The starting design was a 70-residue minibinder directed against a formyltransferase domain-containing protein from Campylobacter avium. It lay against the target with two helices and a C-terminal tail.

Target sequence: MKIAILSSKNQWFLPYAKKLAKRLKNCELFTEEKELLNKNFDILFILSYHKILSKNILKNNKHNIVIHASNLPKGKGFAPFFHQILEGKNEIVFTLFEADESADHGKFYMKDKLKLTGFELYNELRKKQGDFVIKMALNFVKNHKVLKPKAQKGKESFYKRRYPKDSELNINKSIKENFNLLRICNNTDFPAFFYIKNQKYIVKIYKEKDKIFKKER

Starting binder sequence: MSEPTEEEKELAARMIEKLAKELPKTIKEYLKAGGEDKENLLNKIYYLIEVMKQLAAFIENGDDVFDYDF

Modelled complex:
Amino acid sequence: MKIAILSSKNQWFLPYAKKLAKRLKNCELFTEEKELLNKNFDILFILSYHKILSKNILKNNKHNIVIHASNLPKGKGFAPFFHQILEGKNEIVFTLFEADESADHGKFYMKDKLKLTGFELYNELRKKQGDFVIKMALNFVKNHKVLKPKAQKGKESFYKRRYPKDSELNINKSIKENFNLLRICNNTDFPAFFYIKNQKYIVKIYKEKDKIFKKER
Amino acid sequence: MSEPTEEEKELAARMIEKLAKELPKTIKEYLKAGGEDKENLLNKIYYLIEVMKQLAAFIENGDDVFDYDF
């Protein structure tokens, strides 16, 4: 069985794509879709990839698989994992489905639920998300011949794209009320912040046991 | 990594056309809806516009289409 992974070089998932590739026999990792031209795979995993894929690439594979962090057709669109955390959810359904030219509309093969403590910060959230995607991908490789695709059913819903400005804390709410926003903010790349008048203040959050607590960052 | 090919630009343009055809229908539904359905339809409108904007930037200078930093 020939397996490929397509994952963007400059996105958060790449280390997890590499980890998945090491766990699979006869698996190749690609970072550009043009590398897939004139190649055929039993399974192509398309995980956190930055470009649309043409039929010329998709037609060459028996399965083209995407894993989305929502209970499709609910939570189509952007950043479904973080949007659900902002909503206060601690159980997040992931949907594994067949890709087509349309995002988030293919038939699904499996759903599985990731349980969170409610206390994870950004790095832990990304690790749990990435490891869970790996788990679902490995499960599909093992069981794909007996899994039957099912149509998505029910009312769809959408999440808007998030921007760095959406990391603004509400200064009129408690730390507890802002906590889920603090959890999804990246201390380095997209930190939380607030304003007092016209002055912007950056907020970084750490757990007490984080060894990266240094004198200056 | 570089500028998009003519084939890639043509694919992106066809996707823009497909998404643009959905937008008037979605707006009509939004104007008639209330409550939670209205909020969801507004989110769909923003989704359609955002994807078309990203596809246009791709056509112009090869920007990433699905670059989800969050």

The binder's first helix placed Leu11 and Met15 on target Ile52. Its second helix covered target Phe78 and the loop from Lys155 to Tyr163, combining aromatic packing with salt bridges. The tail paired its backbone with target His50 and ended in Phe70. All structures were computed, and the effect of each mutation was inferred from those predictions rather than measured. Each mutant was built on, and compared with, the best design so far, called the baseline.

The first mutation, F66I, replaced a tail residue that packed against target His50, Lys51 and Ile52 and made backbone hydrogen bonds to Gln11 and His50. The variant was predicted to bring neither gain nor loss and was set aside. Ile66 only grazed the target, but binder Asp69 gained a backbone hydrogen bond to target Arg126, suggesting that the tail could trade one attachment for another.

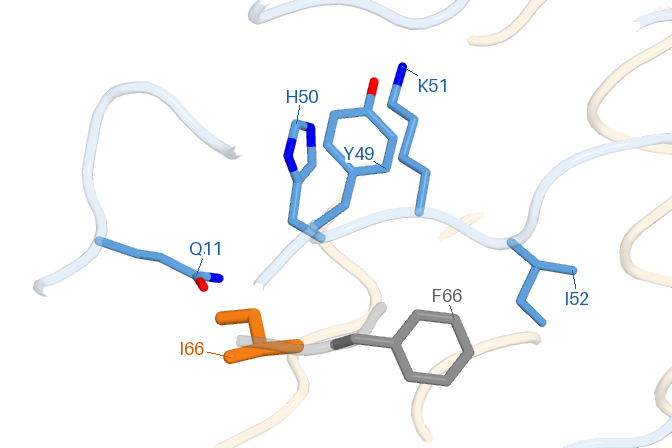
F66I near target Gln11 and Tyr49 to Ile52, with the old side chain gray, the new one orange and target residues blue. Only one of the repeated predictions is pictured each time, with dashes for its possible hydrogen bonds; the text counts only contacts that most of the models share.

Y68F removed the hydroxyl from a tail tyrosine that lightly brushed target Gln11 and Arg126. This mutant was expected to bind about as avidly as the baseline. Phe68 packed on target Ser48 and Tyr49, and binder Asp69 formed a salt bridge with Arg126, but binder Phe70 left target Arg162, Tyr163 and Pro164. The gains and losses may have cancelled.

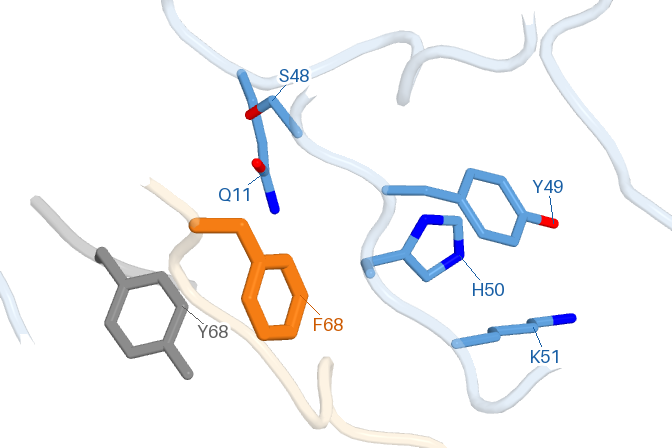
Y68F near target Gln11 and Ser48 to Lys51, with the old binder laid onto the new pose.

In E29K+D64E+F66D+F70V, binder Glu29 had no steady contact, Asp64 and Phe66 lay against target His50, and Phe70 rested on Arg162, Tyr163, Pro164 and Phe190. Incorporating these mutations left predicted affinity essentially unaltered. The pose shifted, with Val70 reaching target Trp12 and Asp66 pairing with Arg161. Glu64 hydrogen-bonded to His50 but approached the like-charged target Glu32, and binder Val65 lost its backbone bond to His50. The new arrangement appeared to be an even exchange.

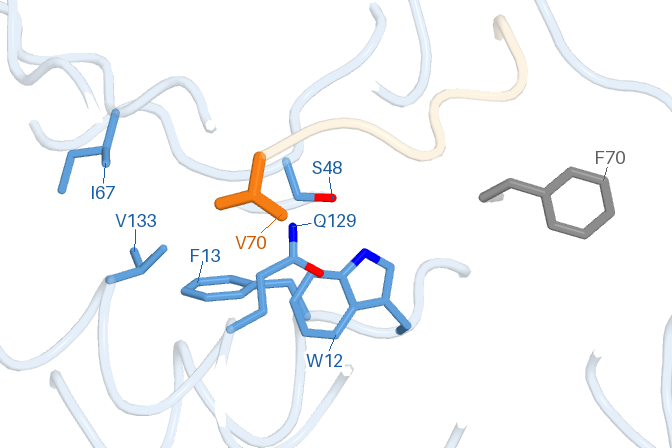
F70V among target Trp12, Phe13, Ser48, Ile67, Gln129 and Val133, with the old binder laid onto the new pose.

Y47L+E50L+Q54H+F70N altered the second helix along with the terminal phenylalanine. Binder Tyr47 had packed on target Gly77, Phe78 and Phe158; Glu50 had packed on Phe78, paired with Arg161 and hydrogen-bonded to Tyr163; Gln54 had made only glancing contact. Adding these mutations was predicted to make binding far weaker, and no reliable pose emerged. Losing both an aromatic ring and a salt bridge from the helix was a plausible cause, though no single mutation could be blamed.

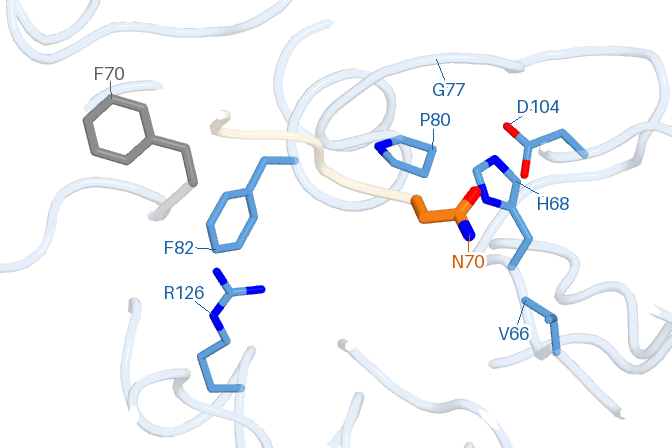
F70N near target Val66, His68, Gly77, Pro80, Phe82, Asp104 and Arg126, with the mutant laid onto the earlier design's pose.

L11R introduced a charge where the binder's first helix packed on target Ile52 and Ser54. The variant came out level with the baseline in predicted binding. Arg11 formed a salt bridge with target Glu33 and a hydrogen bond to the Ile52 backbone, while binder Glu7 lost its bond to Asn56 and binder Phe66 left His50. This site seemed able to accept either nonpolar packing or polar pairing.

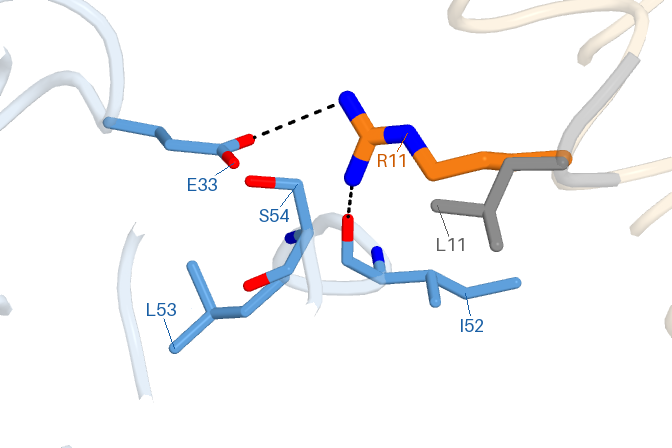
L11R beside target Glu33, Ile52, Leu53 and Ser54.

K44E+Y68L reversed the charge of a lysine that paired with target Glu156 and packed on Phe158, and also replaced the loosely engaged tail tyrosine. The mutant was expected to bind far less avidly than the baseline. It could not be placed on the target with confidence. A glutamate facing Glu156 would turn attraction into repulsion, which offered a likely explanation, although Y68L may have contributed.

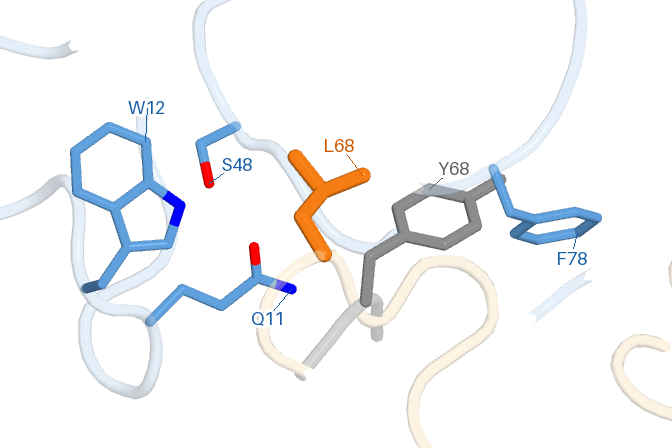
Y68L near target Gln11, Trp12, Ser48 and Phe78.

K44F+F70Y exchanged the same lysine for an aromatic residue and added a hydroxyl to the terminal ring beside target Tyr163 and Phe190. Incorporating the pair reduced predicted affinity. Tyr70 kept the contacts of Phe70, and Phe44 still packed on target Phe158, but the salt bridge to Glu156 was gone. Packing alone apparently did not replace the lysine's charge, though the two mutations were not separated.

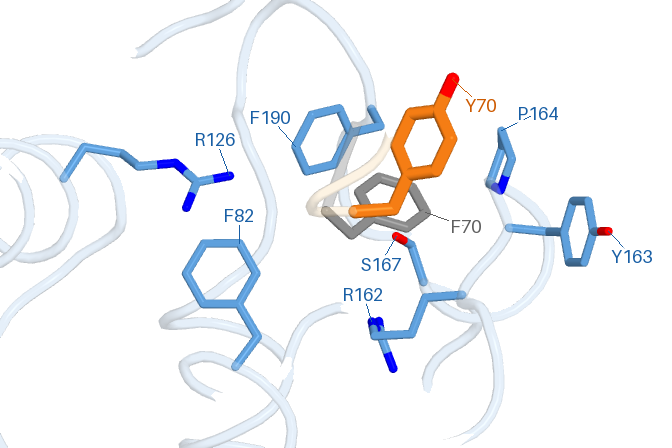
F70Y among target Phe82, Arg126, Arg162 to Pro164, Ser167 and Phe190.

M1E+K44V+E50Y+V65L changed the binder's unengaged first residue, the partners of target Glu156 and Arg161, and the valine whose backbone bonded to target His50. Adding this set was expected to weaken binding greatly. The prediction gave no dependable complex. The simultaneous removal of both salt-bridging side chains probably mattered, consistent with the earlier mutants at positions 44 and 50.

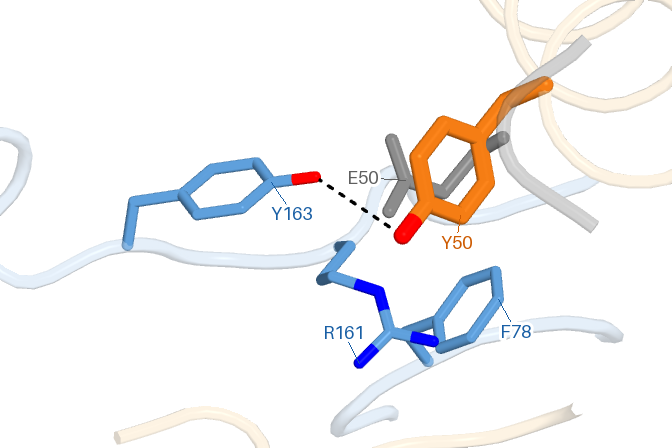
E50Y beside target Phe78, Arg161 and Tyr163.

V51M lengthened a second-helix side chain that packed on target Phe78. The variant was predicted to bind the target better and became the baseline. Met51 still lay on Phe78, where a longer, flexible side chain may have fitted the ring more closely. Elsewhere, binder Glu8 paired with target Lys51, Tyr68 bonded to the Tyr49 backbone, and the Asp69 backbone bonded to Arg126, so part of the benefit may have been indirect.

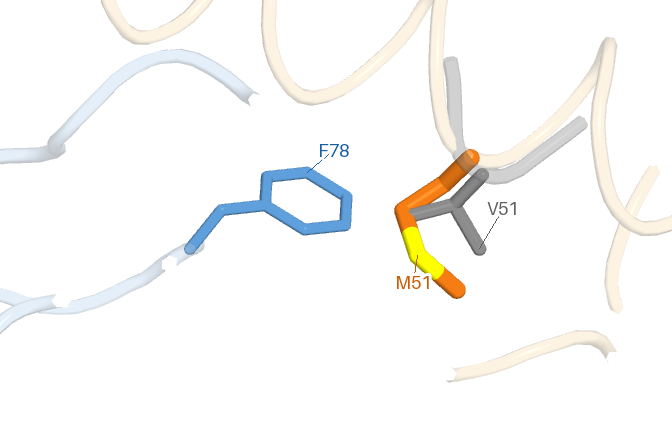
V51M against target Phe78.

D64W put a large aromatic residue in place of the tail aspartate lying on target His50. The mutant was expected to bind less avidly than the new baseline. Trp64 spread across target His50, Lys51 and Ile52, but the salt bridge from binder Glu8 to Lys51 disappeared, as did the packing of binder Leu11 on Ser54 and Asn43 on Lys160. In this pose, the indole seemed to gain its contacts at the expense of the helices.

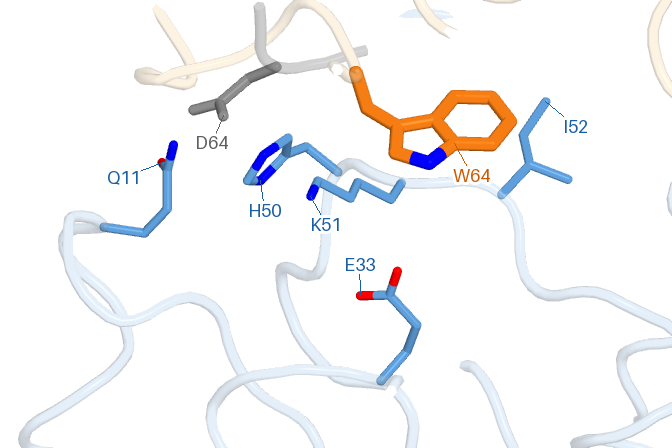
D64W near target Gln11, Glu33 and His50 to Ile52.

Y47I+F70M removed two aromatic rings, one on target Gly77, Phe78 and Phe158 and the other on Tyr163, Pro164 and Phe190. Incorporating both mutations lowered predicted affinity. Ile47 reached target Phe78, Phe158 and Tyr159 but not Gly77, binder Glu50 stopped packing on Phe78, and Met70 found no steady partner. Either the poorer coverage around Phe78 or the released tail end could have accounted for the decline.

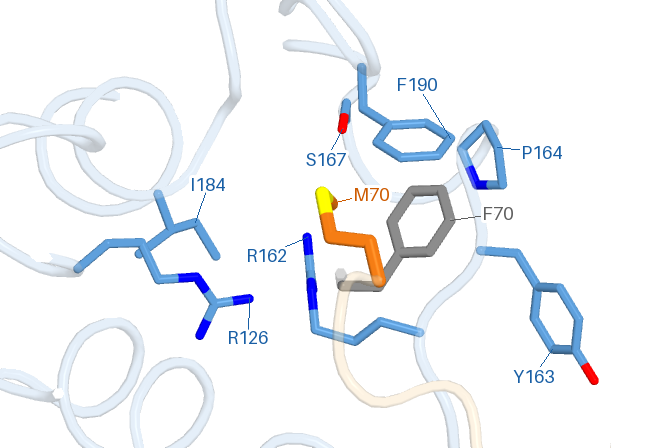
F70M near target Arg126, Arg162 to Pro164, Ser167, Ile184 and Phe190.

Y46H+Y68F changed the tyrosine on target Lys160 and the tail tyrosine, which by now packed on Gln11, Ser48 and Tyr49 and bonded to the Tyr49 backbone. Adding the pair made no appreciable difference to predicted binding. His46 still packed on Lys160, and Phe68 kept everything except the bond to Tyr49. Neither hydroxyl appeared essential.

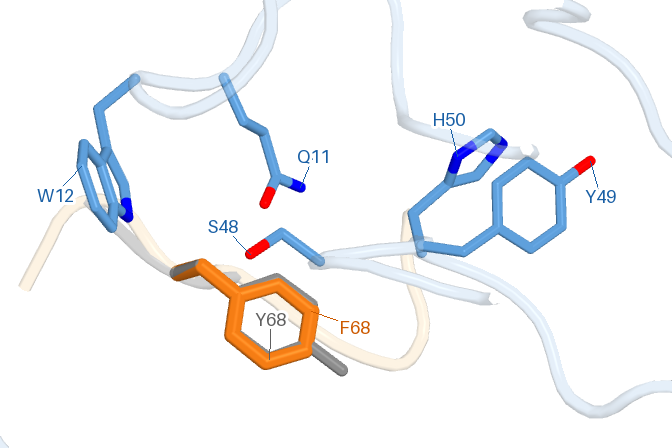
Y68F beside target Gln11, Trp12 and Ser48 to His50.

In S2E+D64W+D67M+F70V, binder Ser2 had skimmed target Lys34, Asp64 had lain on His50, Asp67 had brushed Gln11 and Arg161, and Phe70 had rested on Tyr163, Pro164 and Phe190. The variant was predicted to bind better, and all four mutations passed into the baseline.

The pose shifted. Val70 settled among target Trp12, Phe13, Leu47 and Val133, with backbone hydrogen bonds to Ser48 and Gln129, while binder Tyr68 packed on Ile46 and paired its backbone with Ser48. Met67 reached target Ala103, Trp64 lay on Ser8, Gln11 and His50, and Glu2 paired with Lys34 despite the nearby Glu32. Binder Phe66 left His50. Seating the tail in a hydrophobic pocket was the likeliest source of the gain. It seemed to depend on context, since D64W alone had been unfavorable and F70V had earlier belonged to a neutral set.

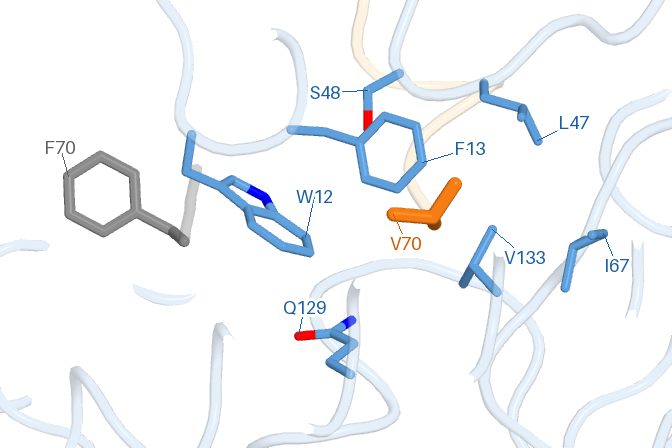
F70V among target Trp12, Phe13, Leu47, Ser48, Ile67, Gln129 and Val133, with the old binder laid onto the new pose.

M67V shortened the side chain on target Ala103. The mutant was expected to bind much as the baseline did, and methionine was retained. Val67 still packed on Ala103; binder Tyr68 gained contact with target Lys51, while binder Asn40 lost its bonds to the backbone of Glu156 and Phe158. A small nonpolar residue appeared sufficient here.

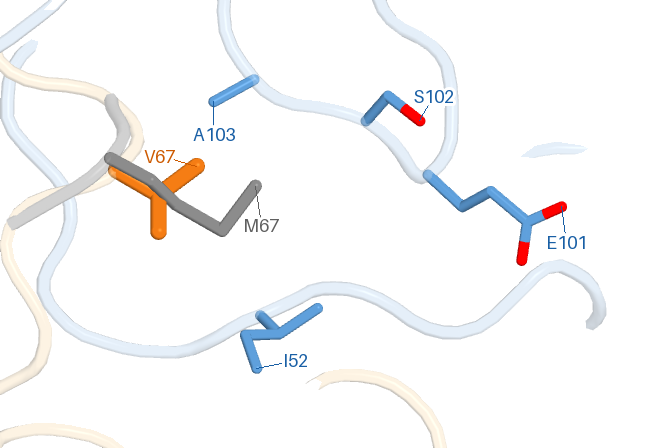
M67V near target Ile52 and Glu101 to Ala103.

E8L+L19Y changed two first-helix residues: Glu8, which in this pose sat close to the like-charged target Glu33, and Leu19, which had no steady contact. Incorporating them boosted predicted affinity, and both were carried forward. Leu8 only grazed target Glu33, Ile52 and Ser54, and Tyr19 just reached Ala103. Relief of repulsion was a reasonable interpretation, but binder Glu22 also moved near target Glu156, and the contacts did not fully explain the gain.

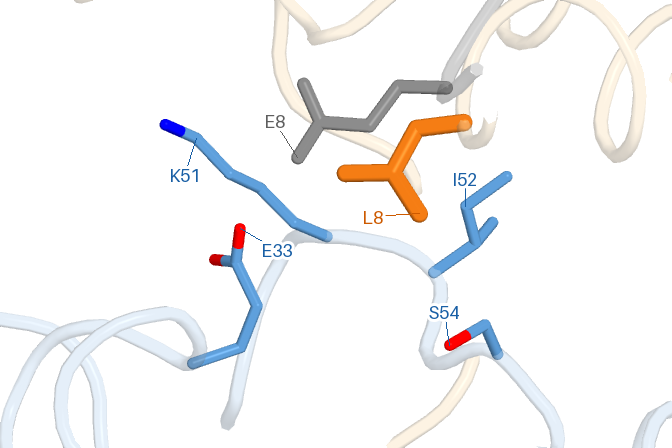
E8L beside target Glu33, Lys51, Ile52 and Ser54.

V65K+F66R placed positive charges in the tail, where Val65 packed on target Ile52 and bonded to the His50 backbone and Phe66 now packed on Phe78. Adding them was predicted to make binding much weaker. Arg66 stayed on Phe78, but Lys65 barely reached His50 and Arg161, and binder Val70 lost target Phe13 and Val133. Cationic side chains near Arg161 may have unsettled the tail and partly withdrawn its end from the pocket.

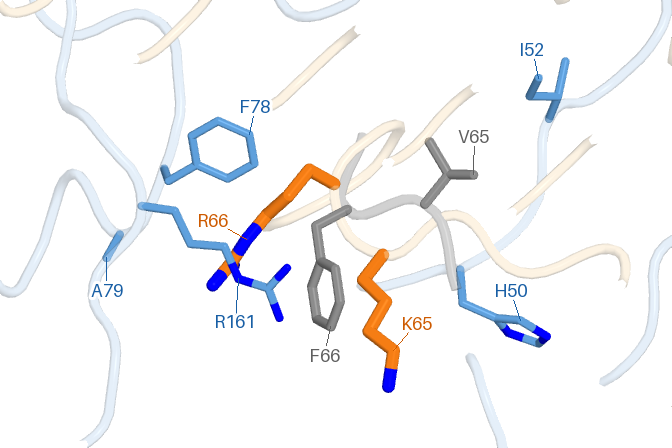
V65K+F66R near target His50, Ile52, Phe78, Ala79 and Arg161.

W64D restored the original aspartate where tryptophan packed on target Gln11 and His50. The variant showed no predicted gain or loss, and Trp64 remained. Asp64 kept the His50 contact and paired with target Lys51, to which the backbone of binder Gly62 also bonded. These polar contacts apparently substituted for the indole, indicating that the rearranged tail did not require tryptophan.

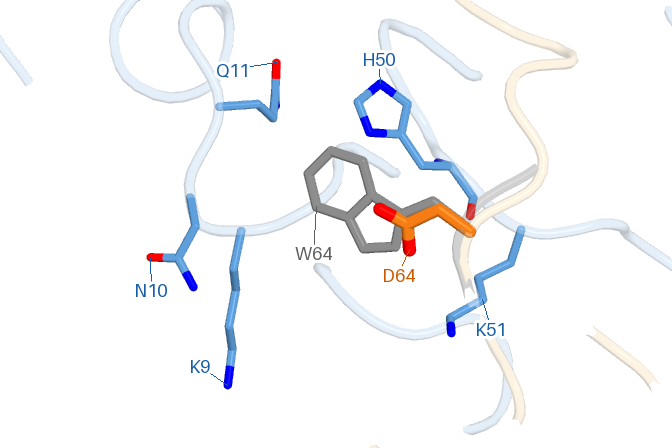
W64D near target Lys9 to Gln11, His50 and Lys51.

E2R+A12G reversed the charge lying between target Lys34 and Glu32 and trimmed an alanine that skimmed Ile52. The mutant was expected to bind about as avidly as the baseline and was not adopted. Arg2 made no steady contact, while Gly12 remained marginally in touch with Ile52. Losing an attraction and a repulsion together may have cost little at this edge of the interface.

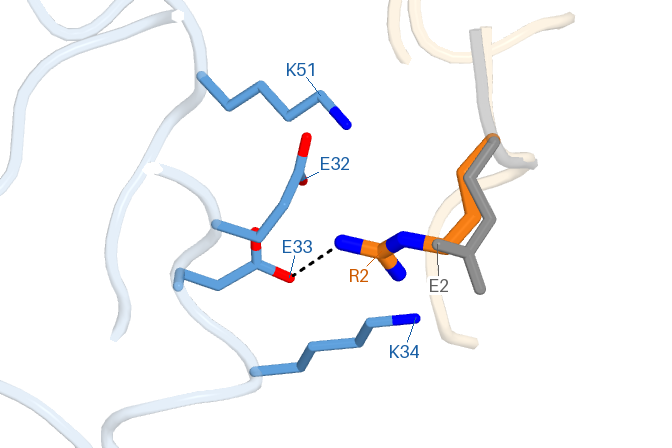
E2R near target Glu32 to Lys34 and Lys51.

The best design overall therefore carried S2E+E8L+L19Y+V51M+D64W+D67M+F70V. It had a confidently modelled interface and was predicted to bind far better than the starting design.

Final binder sequence: MEEPTEELKELAARMIEKYAKELPKTIKEYLKAGGEDKENLLNKIYYLIEMMKQLAAFIENGDWVFMYDV

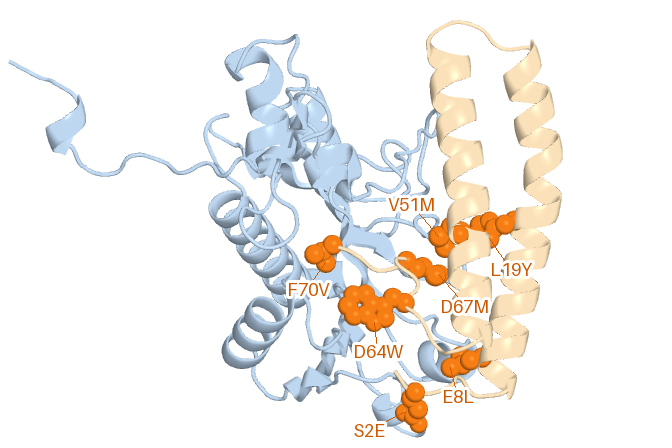
The final complex, with the target pale blue, the binder pale orange and the side chains that differ from the start as orange spheres.

Taken together, the predictions favored a second helix that covered target Phe78 and Phe158, with an aromatic residue at binder position 47 and methionine rather than valine at 51. They also favored a positive charge at 44 facing target Glu156 and a negative one at 50 facing Arg161. Every mutant that replaced Lys44, Tyr47 or Glu50 fared worse, although each carried other mutations as well.

In the tail, the preferred arrangement had a small hydrophobic residue at binder position 70 in the pocket of target Trp12, Phe13, Leu47 and Val133, an aromatic residue at 68 with its backbone paired to Ser48, and nonpolar residues at 65 to 67. Binder positions 2, 11, 46 and 64 tolerated quite different side chains in the settings tested. The predictions argued against acidic residues facing target Glu156 from position 44 or Glu33 from position 8, against paired positive charges at 65 and 66, and against bulk that added local contacts while displacing those of the helices.